User: The target is a bacterial sterol-binding protein: MSLELVTAGLKEKIGEDCGLGATVKFDFGDSGKLFLDATQTPNIINNDDADAQCTMVLSIENFMSMASGELDGTAAFMSGKLKIQGDMGIAMKLGPMLA

The starting antibody Fv, numbered sequentially along each chain, is: VH: EVQLVQSGAEVKKPGESLKISCKGSGYNFIYAFIGWVRQMPGKGLEWMGIIFLYKSDTRYSPSFQGQVTISADKSITTAYLQWSSLKASDTAMYYCARIDGYIDDEPLHWGQGTLVTVSS VL: DIVMTQTPLSSPVTLGQPASISCRSSQSLVDKDGTLYLYWLQQRPGQPPRLLIYEASNLDSGVPDRFSGSGAGTDFTLKISRVEAEDVGVYYCMQIDGYDVTFGGGTKVEIK

This is the structural model for those sequences.
Amino acid sequence: MSLELVTAGLKEKIGEDCGLGATVKFDFGDSGKLFLDATQTPNIINNDDADAQCTMVLSIENFMSMASGELDGTAAFMSGKLKIQGDMGIAMKLGPMLA
Amino acid sequence: EVQLVQSGAEVKKPGESLKISCKGSGYNFIYAFIGWVRQMPGKGLEWMGIIFLYKSDTRYSPSFQGQVTISADKSITTAYLQWSSLKASDTAMYYCARIDGYIDDEPLHWGQGTLVTVSS
Amino acid sequence: DIVMTQTPLSSPVTLGQPASISCRSSQSLVDKDGTLYLYWLQQRPGQPPRLLIYEASNLDSGVPDRFSGSGAGTDFTLKISRVEAEDVGVYYCMQIDGYDVTFGGGTKVEIK
Repeated sequence: MSLELVTAGLKEKIGEDCGLGATVKFDFGDSGKLFLDATQTPNIINNDDADAQCTMVLSIENFMSMASGELDGTAAFMSGKLKIQGDMGIAMKLGPMLA
Repeated sequence: EVQLVQSGAEVKKPGESLKISCKGSGYNFIYAFIGWVRQMPGKGLEWMGIIFLYKSDTRYSPSFQGQVTISADKSITTAYLQWSSLKASDTAMYYCARIDGYIDDEPLHWGQGTLVTVSS
Repeated sequence: DIVMTQTPLSSPVTLGQPASISCRSSQSLVDKDGTLYLYWLQQRPGQPPRLLIYEASNLDSGVPDRFSGSGAGTDFTLKISRVEAEDVGVYYCMQIDGYDVTFGGGTKVEIK
């Protein structure tokens, strides 16, 4: 349910070409994965558990709160509500693109 | 492994300025949040404020807003805590702490402390 | 601001006996996903603080399993199952909410 909504939302938000030039995975734990390959045009967005250059670990609830502006992404990262593995520069670049 | 190394102990007089440092040693230091914590003699821990080095974004605890300056020099992976005019009540141990949500790191790391003594 | 209240202020214990430290927050520390953003720190005499427990119940790397944390919403407990001489020090709870950080007042554990 929630995974389908956030996947559709990401597709709508970033379109066919977002300029990120990298691979990202959102790991929602038991709620599933959201994978973005932005190294290609059009972007590949699916729910596969593939390796990515940057993995962002958070709940779907906190992802939605960040997308709505209720939760500041930097504050989420500081408090541990958002955890990051891999290339931090990709995460920093991606944040503004999703706001 | 993350390590935070603070500058040495200071003995100062009221009215003097002071800048103490906290040097990080990790390659991800520019993505660090570096916080400062005061511990007055025989007392508990008090949060002073934090800097996010990547954005140079600084936030202060209300009790310390306007009382100190937190800054950083990313080129030498160093955060600073600074007073323009010390008071005897600033006598304390000062710790820096690194906070981040990086999965493969511990979420919280501490410097060794800097003792600041302010006396006539 | 969130207020963190620790009890007791001092906990003298006999070697090998348990110790229990309480921390109460003025607001719930539970996140939307049920995660409890509460930390426990140890400060040995003359040393900086050290992380023991993150997210209320997860032991930090290298922390002995005689330490455990538990809690709900506003009430949290740190337990030492068998106190050893090296456990002497002051223990603090700590919360992080966005950019806001608050410490409890501390609990001194000492050998009697």

Advisor: The structures here are modelled, and every effect on binding is a prediction drawn from them, not a measurement.

User: What does VH p.Phe52Leu do? This CDR-H2 ring rests against target Thr74 and Met92.

Advisor: The design scores below the start, which remains the running best. Leucine only grazes Thr74 and loses Met92. VL Tyr37 picks up target Ser79, but VH Gly101 loses its backbone hydrogen bond to target Phe77. Leucine's particular shape may fit poorly here.

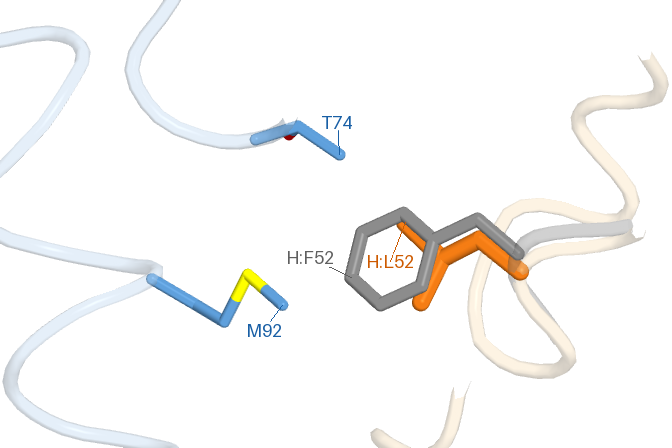
VH p.Phe52Leu is shown near target Thr74 and Met92, with the old side chain gray, the new one orange and target residues blue. The close-ups each come from a single predicted structure, whose polar contacts are dashed; a bond that most other predictions lack is treated as absent in the text.

User: And VH p.Ile103Val, in CDR-H3? Isoleucine contacts target Val57, Lys83, Ile84 and Gln85, and pairs backbones with Ile84.

Advisor: The modelled interface is essentially unchanged, so isoleucine stays. Valine gives up Val57 but keeps the other contacts and the backbone hydrogen bond, suggesting that lying along the target strand matters more than reach.

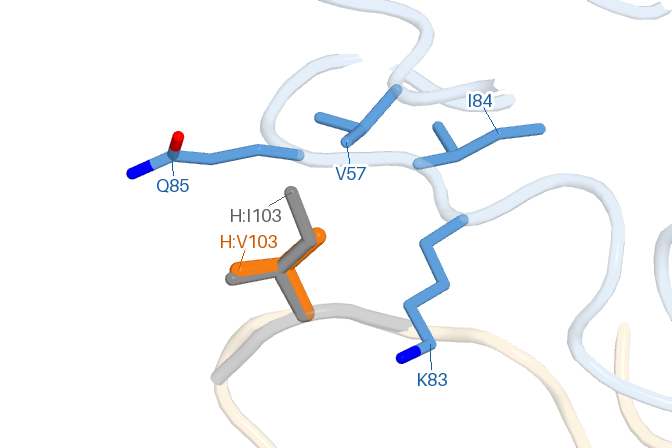
VH p.Ile103Val is shown with target Val57, Lys83, Ile84 and Gln85.

User: VL Tyr39, in CDR-L1, just brushes target Ser79. How does p.Tyr39Thr fare?

Advisor: The modelled interface improves, and this design becomes the running best. Threonine makes no lasting target contact. VL Tyr99 gains a hydrogen bond to the backbone of target Ala75, while VH Tyr102 leaves target Ile84. The benefit seems indirect, perhaps giving neighbouring loops room to settle.

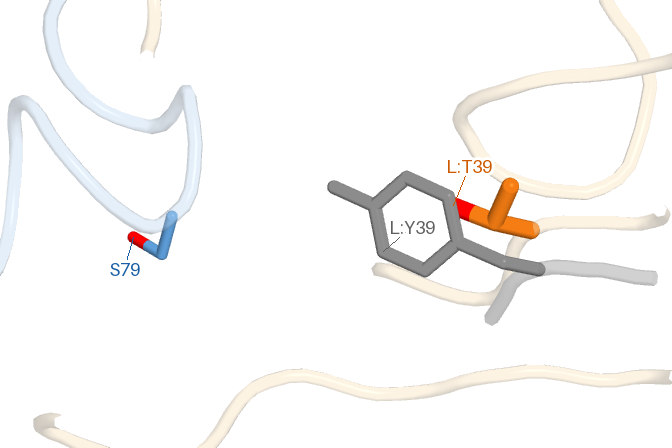
VL p.Tyr39Thr appears beside target Ser79.

User: With VL Thr39 carried forward, what about VH p.Phe33Tyr? This CDR-H1 ring lies against target Thr74, Phe77 and Met78.

Advisor: The swap is predicted to impair binding and is dropped. Tyrosine keeps those contacts and hydrogen-bonds to Thr74, but VH Asn28, Phe52 and Tyr54 lose their packing against target Met88, Thr74 and Met92, respectively. Accommodating a hydroxyl in this largely nonpolar patch probably costs more than the bond returns.

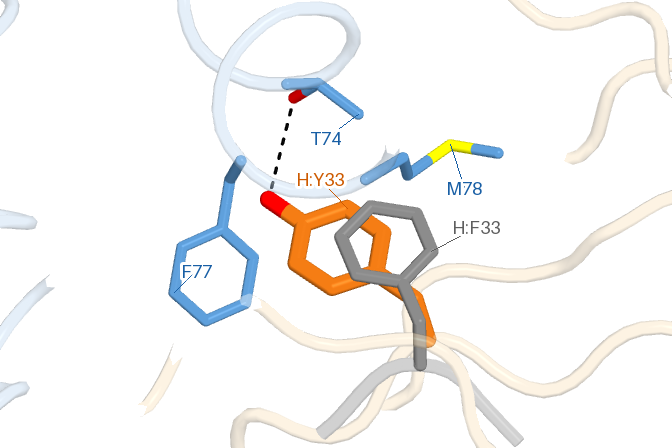
VH p.Phe33Tyr is shown with target Thr74, Phe77 and Met78.

User: What happens with VH p.Ile99Tyr, where the CDR-H3 isoleucine now only skims target Met78?

Advisor: The modelled interaction gets weaker, so isoleucine stays. Tyrosine makes only glancing contact with target Met78 and Ser79, apparently adding bulk without useful packing.

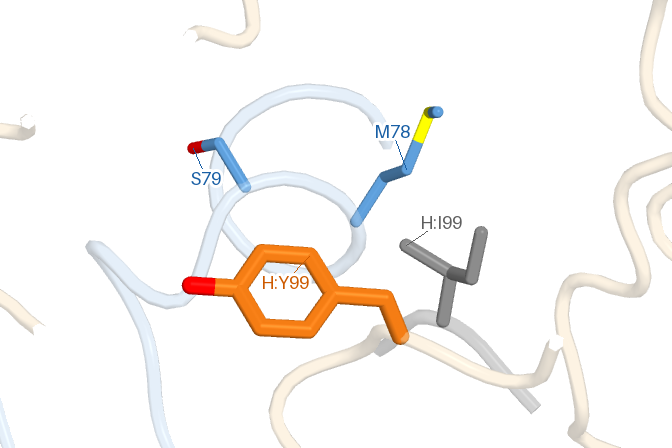
VH p.Ile99Tyr appears near target Met78 and Ser79.

User: VH Tyr31, in CDR-H1, covers target Met88, Gly89 and Met92. What does p.Tyr31Met do?

Advisor: It scores about level with the running best and is not adopted. Methionine holds only Met88. VH Asn28 also loses its packing there, and VL Lys32 loses its polar links to target Ser65 and Glu70. The contacts do not explain why these losses cost so little.

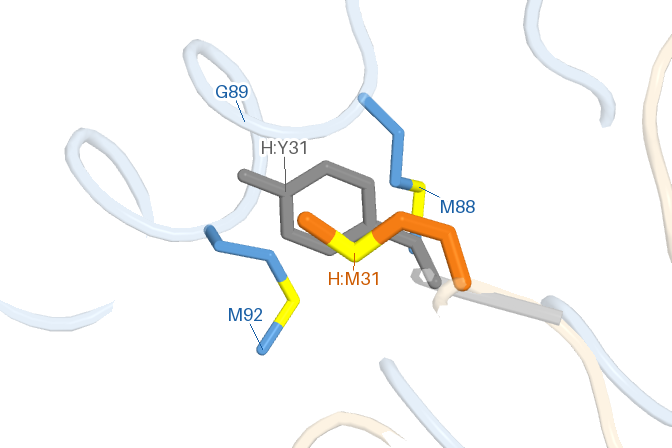
VH p.Tyr31Met is shown with target Met88, Gly89 and Met92.

User: How about VL p.Gly98Met? This CDR-L3 glycine has faint contact with target Ala75 and Met78.

Advisor: The swap is computed to be neutral, and glycine stays. Methionine settles against Ala75, so there seems to be room for a side chain but little reward for filling it.

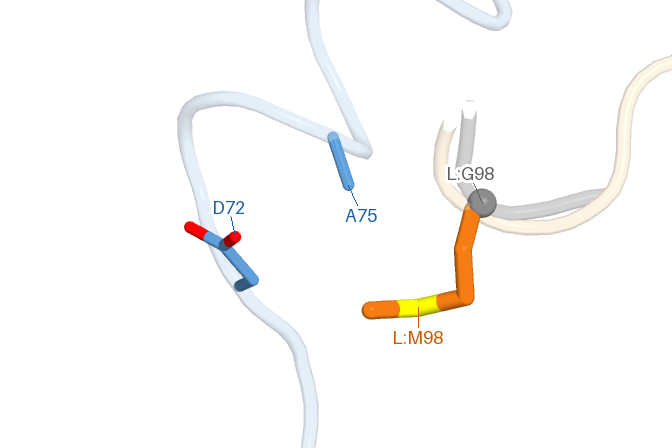
VL p.Gly98Met appears near target Asp72 and Ala75.

User: In CDR-L1, VL Tyr37 leans on target Lys81. What comes of p.Tyr37Lys?

Advisor: The modelled interface deteriorates, so tyrosine is retained. Lysine trades that contact for a hydrogen bond to the backbone of target Ser79, and VL Tyr99 loses its bond to target Ala75. A ring likely suits the hydrocarbon stem of Lys81 better than another positive charge does.

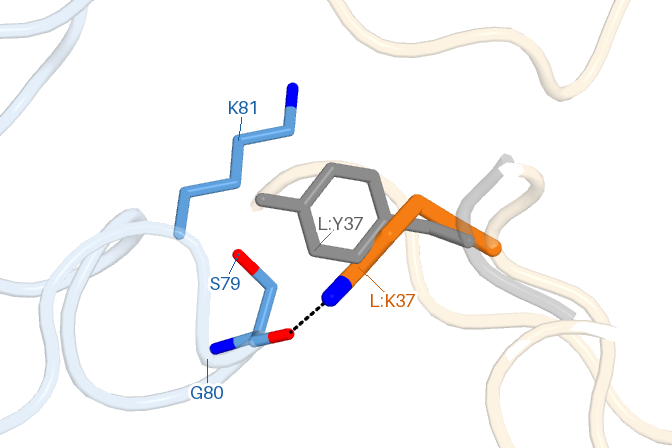
VL p.Tyr37Lys is shown with target Ser79, Gly80 and Lys81.

User: And VL p.Val101Tyr, in CDR-L3? Valine scarcely reaches target Met78.

Advisor: This design scores far below the running best and is set aside. Tyrosine does press against Met78, but target Phe77 loses its contact with VH Asp100 and its backbone bond with VH Gly101, and VH Asn28 no longer rests against target Met88. The large ring may shift the target away from its seat on CDR-H3.

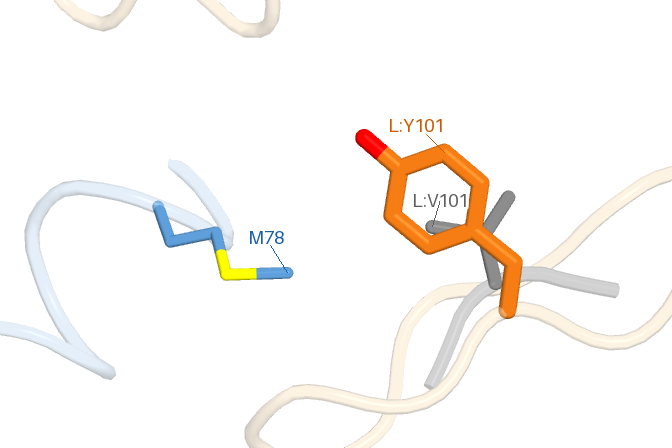
VL p.Val101Tyr appears beside target Met78.

User: VH Tyr102, in CDR-H3, contacts target Phe77 and Met88 and hydrogen-bonds to the backbone of target Gly86. What about p.Tyr102Met?

Advisor: Predicted binding is about the same, and tyrosine stays. Methionine keeps both nonpolar contacts without the hydrogen bond, which suggests that hydrophobic coverage is this position's main contribution.

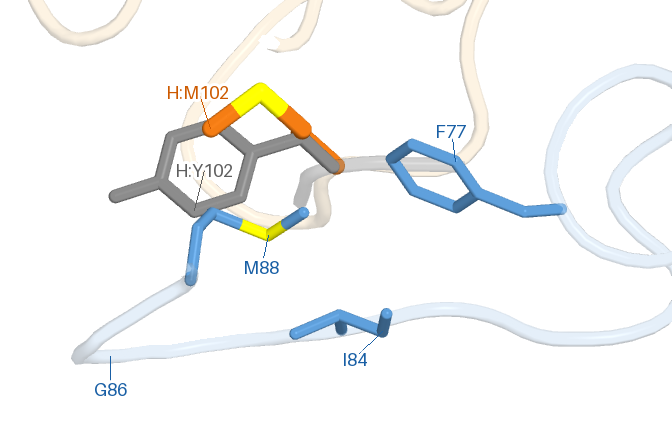
VH p.Tyr102Met is shown with target Phe77, Ile84, Gly86 and Met88.

User: What does VH p.Asn28Gly do? This CDR-H1 asparagine hydrogen-bonds to the backbone of target Gly86 and Met88 and rests against Met88.

Advisor: The modelled interaction holds steady, and the running best stands. Glycine has no persistent target contact, while VH Tyr102 regains target Ile84. Asparagine's bonds may be worth little more than the bonds to water they replace.

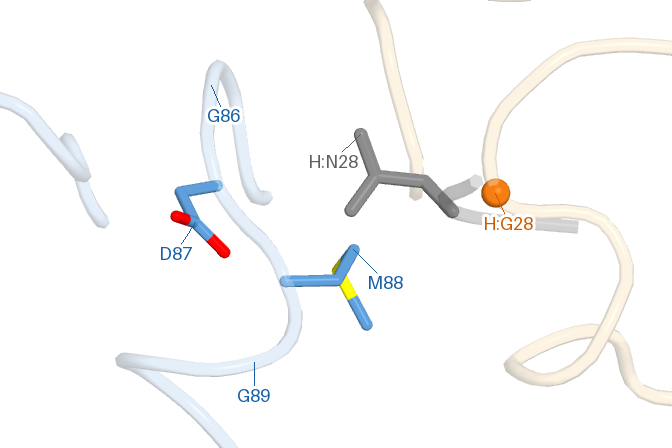
VH p.Asn28Gly appears with target Gly86, Asp87, Met88 and Gly89.

User: And VH p.Asn28Asp, replacing the same asparagine with its bonds to target Gly86 and Met88?

Advisor: It too scores level with the running best and is not kept. Aspartate's charged side chain cannot donate hydrogen bonds, and it forms no stable target contact, supporting the idea that these bonds are dispensable.

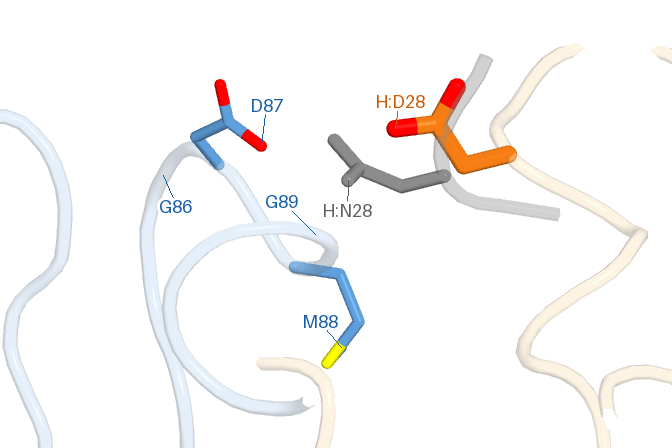
VH p.Asn28Asp is shown with target Gly86, Asp87, Met88 and Gly89.

User: VH Phe52 still sits against target Thr74 and Met92. How does p.Phe52Ile fare?

Advisor: The swap is predicted to improve binding, and it joins VL Thr39 in the running best. Isoleucine only grazes Thr74, just as leucine does, so the contacts do not explain their opposite outcomes. Branching nearer the backbone may suit the loop, though the leucine design also lacks VL Thr39, which clouds the comparison.

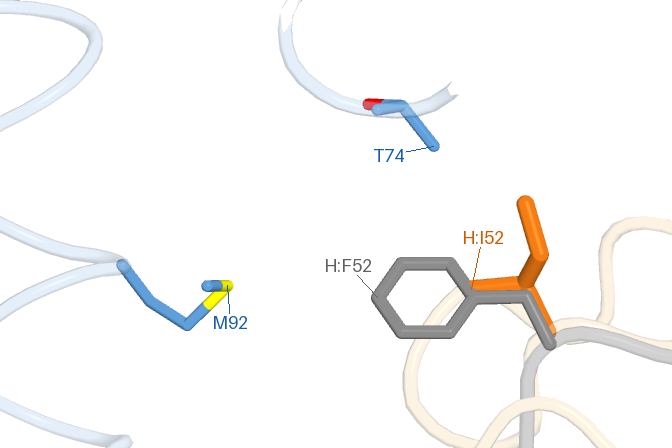
VH p.Phe52Ile appears near target Thr74 and Met92.

User: What about VL p.Tyr37Asp, replacing the ring that lies along target Lys81?

Advisor: It is computed to be strongly unfavorable, so tyrosine stays. Aspartate forms a salt bridge with Lys81, yet VH Tyr31, VH Trp47 and VL Lys32 lose contact with target Gly89, Met78 and Glu61, respectively. With either charge faring poorly here, the ring's packing is probably what counts.

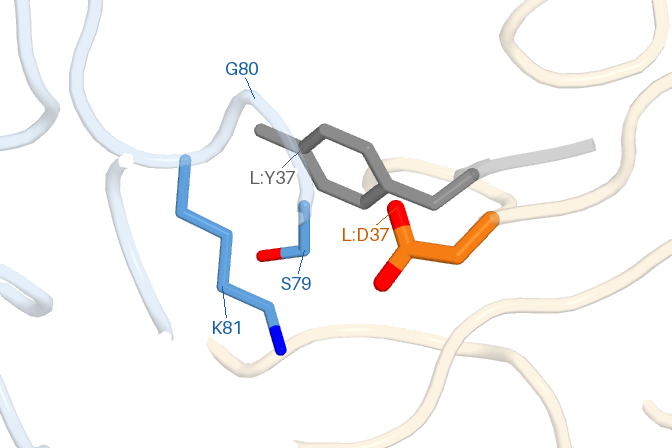
VL p.Tyr37Asp is shown with target Ser79, Gly80 and Lys81.

User: VL Lys32, in CDR-L1, touches target Glu61, hydrogen-bonds to target Ser65 and forms a salt bridge with target Glu70. What does p.Lys32Phe do?

Advisor: The modelled interaction gets weaker, and lysine is retained. Phenylalanine keeps only Glu61, while VH Asp100 and Gly101 lose their hold on target Phe77. This polar, acidic patch likely prefers a positive side chain that can donate hydrogen bonds.

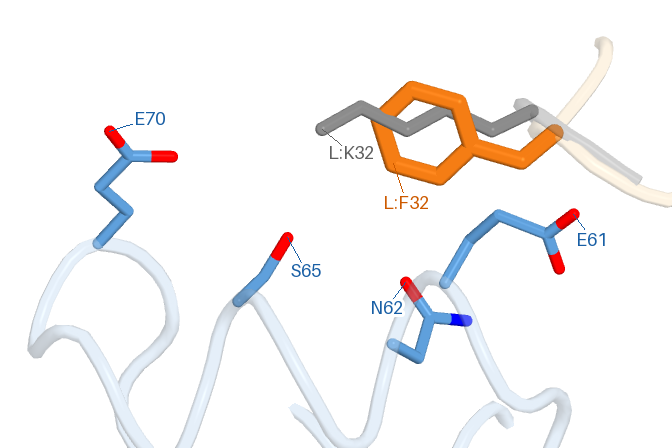
VL p.Lys32Phe appears with target Glu61, Asn62, Ser65 and Glu70.

User: And VH p.Asp100Leu, where the CDR-H3 aspartate lies against target Phe77?

Advisor: The design scores below the running best and is dropped. Leucine still meets Phe77, but the hydrogen bonds from VH Gly101 to that residue and from VL Tyr99 to target Ala75 disappear. Aspartate may help maintain the loop's shape, even though its target neighbour is hydrophobic.

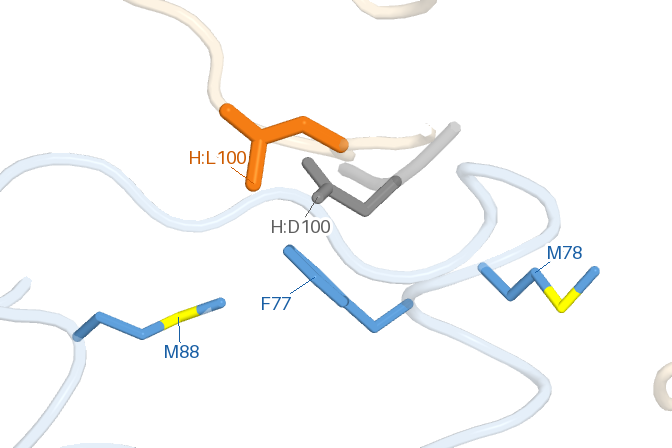
VH p.Asp100Leu is shown with target Phe77, Met78 and Met88.

User: How does VH p.Phe33Trp fare, at the ring contacting target Thr74, Phe77 and Met78?

Advisor: The modelled interface deteriorates sharply, so phenylalanine stays. Tryptophan keeps the same partners and VH Ile103 gains target Val57, while VL Tyr99 loses its bond to target Ala75. These changes hardly explain so large a drop, but together with the tyrosine result they suggest a site sized for phenylalanine.

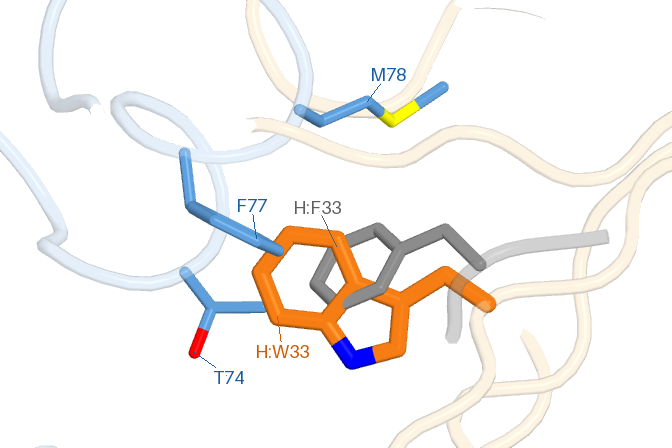
VH p.Phe33Trp appears with target Thr74, Phe77 and Met78.

User: Which design is best overall?

Advisor: The design combining VL p.Tyr39Thr and VH p.Phe52Ile scores far above the start, and its interface is predicted with confidence. Its sequence is: VH: EVQLVQSGAEVKKPGESLKISCKGSGYNFIYAFIGWVRQMPGKGLEWMGIIILYKSDTRYSPSFQGQVTISADKSITTAYLQWSSLKASDTAMYYCARIDGYIDDEPLHWGQGTLVTVSS VL: DIVMTQTPLSSPVTLGQPASISCRSSQSLVDKDGTLYLTWLQQRPGQPPRLLIYEASNLDSGVPDRFSGSGAGTDFTLKISRVEAEDVGVYYCMQIDGYDVTFGGGTKVEIK

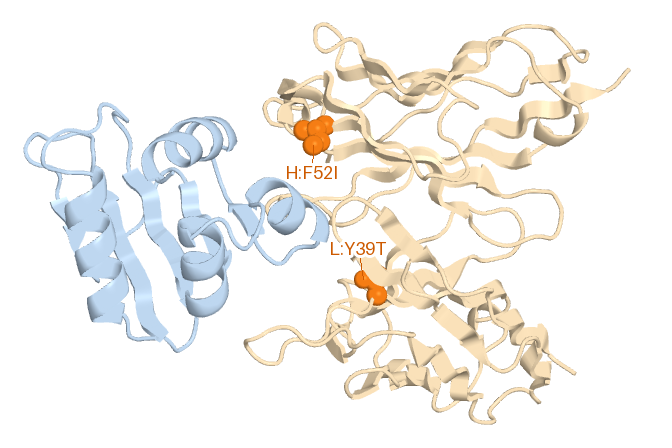
The whole final complex is shown with the target pale blue, the binder pale orange and the side chains that differ from the start as orange spheres.

User: What does this target want from a binder?

Advisor: The predictions favor snug, mostly nonpolar coverage of target Thr74, Phe77 and Met78, with phenylalanine at VH 33 and support from VH Ile99 and VL Tyr99. In CDR-H3, the backbones of VH Gly101 and Ile103 provide hydrogen bonds to target Phe77 and Ile84, and aspartate is preferred to leucine at VH 100. Hydrophobic alternatives are tolerated at VH 102 and 103, and VH 28 and 31 also accept change.

On the target's polar side, the predictions favor VL Lys32 by target Ser65 and Glu70, and the VL Tyr37 ring along target Lys81. The gains come from smaller, beta-branched residues that make little direct contact, VL Thr39 and VH Ile52.

They disfavor larger side chains at VH 33, VH 99 and VL 101, leucine at VH 52, either charge at VL 37, and phenylalanine at VL 32. A new hydrogen bond or salt bridge is not expected to help if it comes at the cost of the surrounding fit.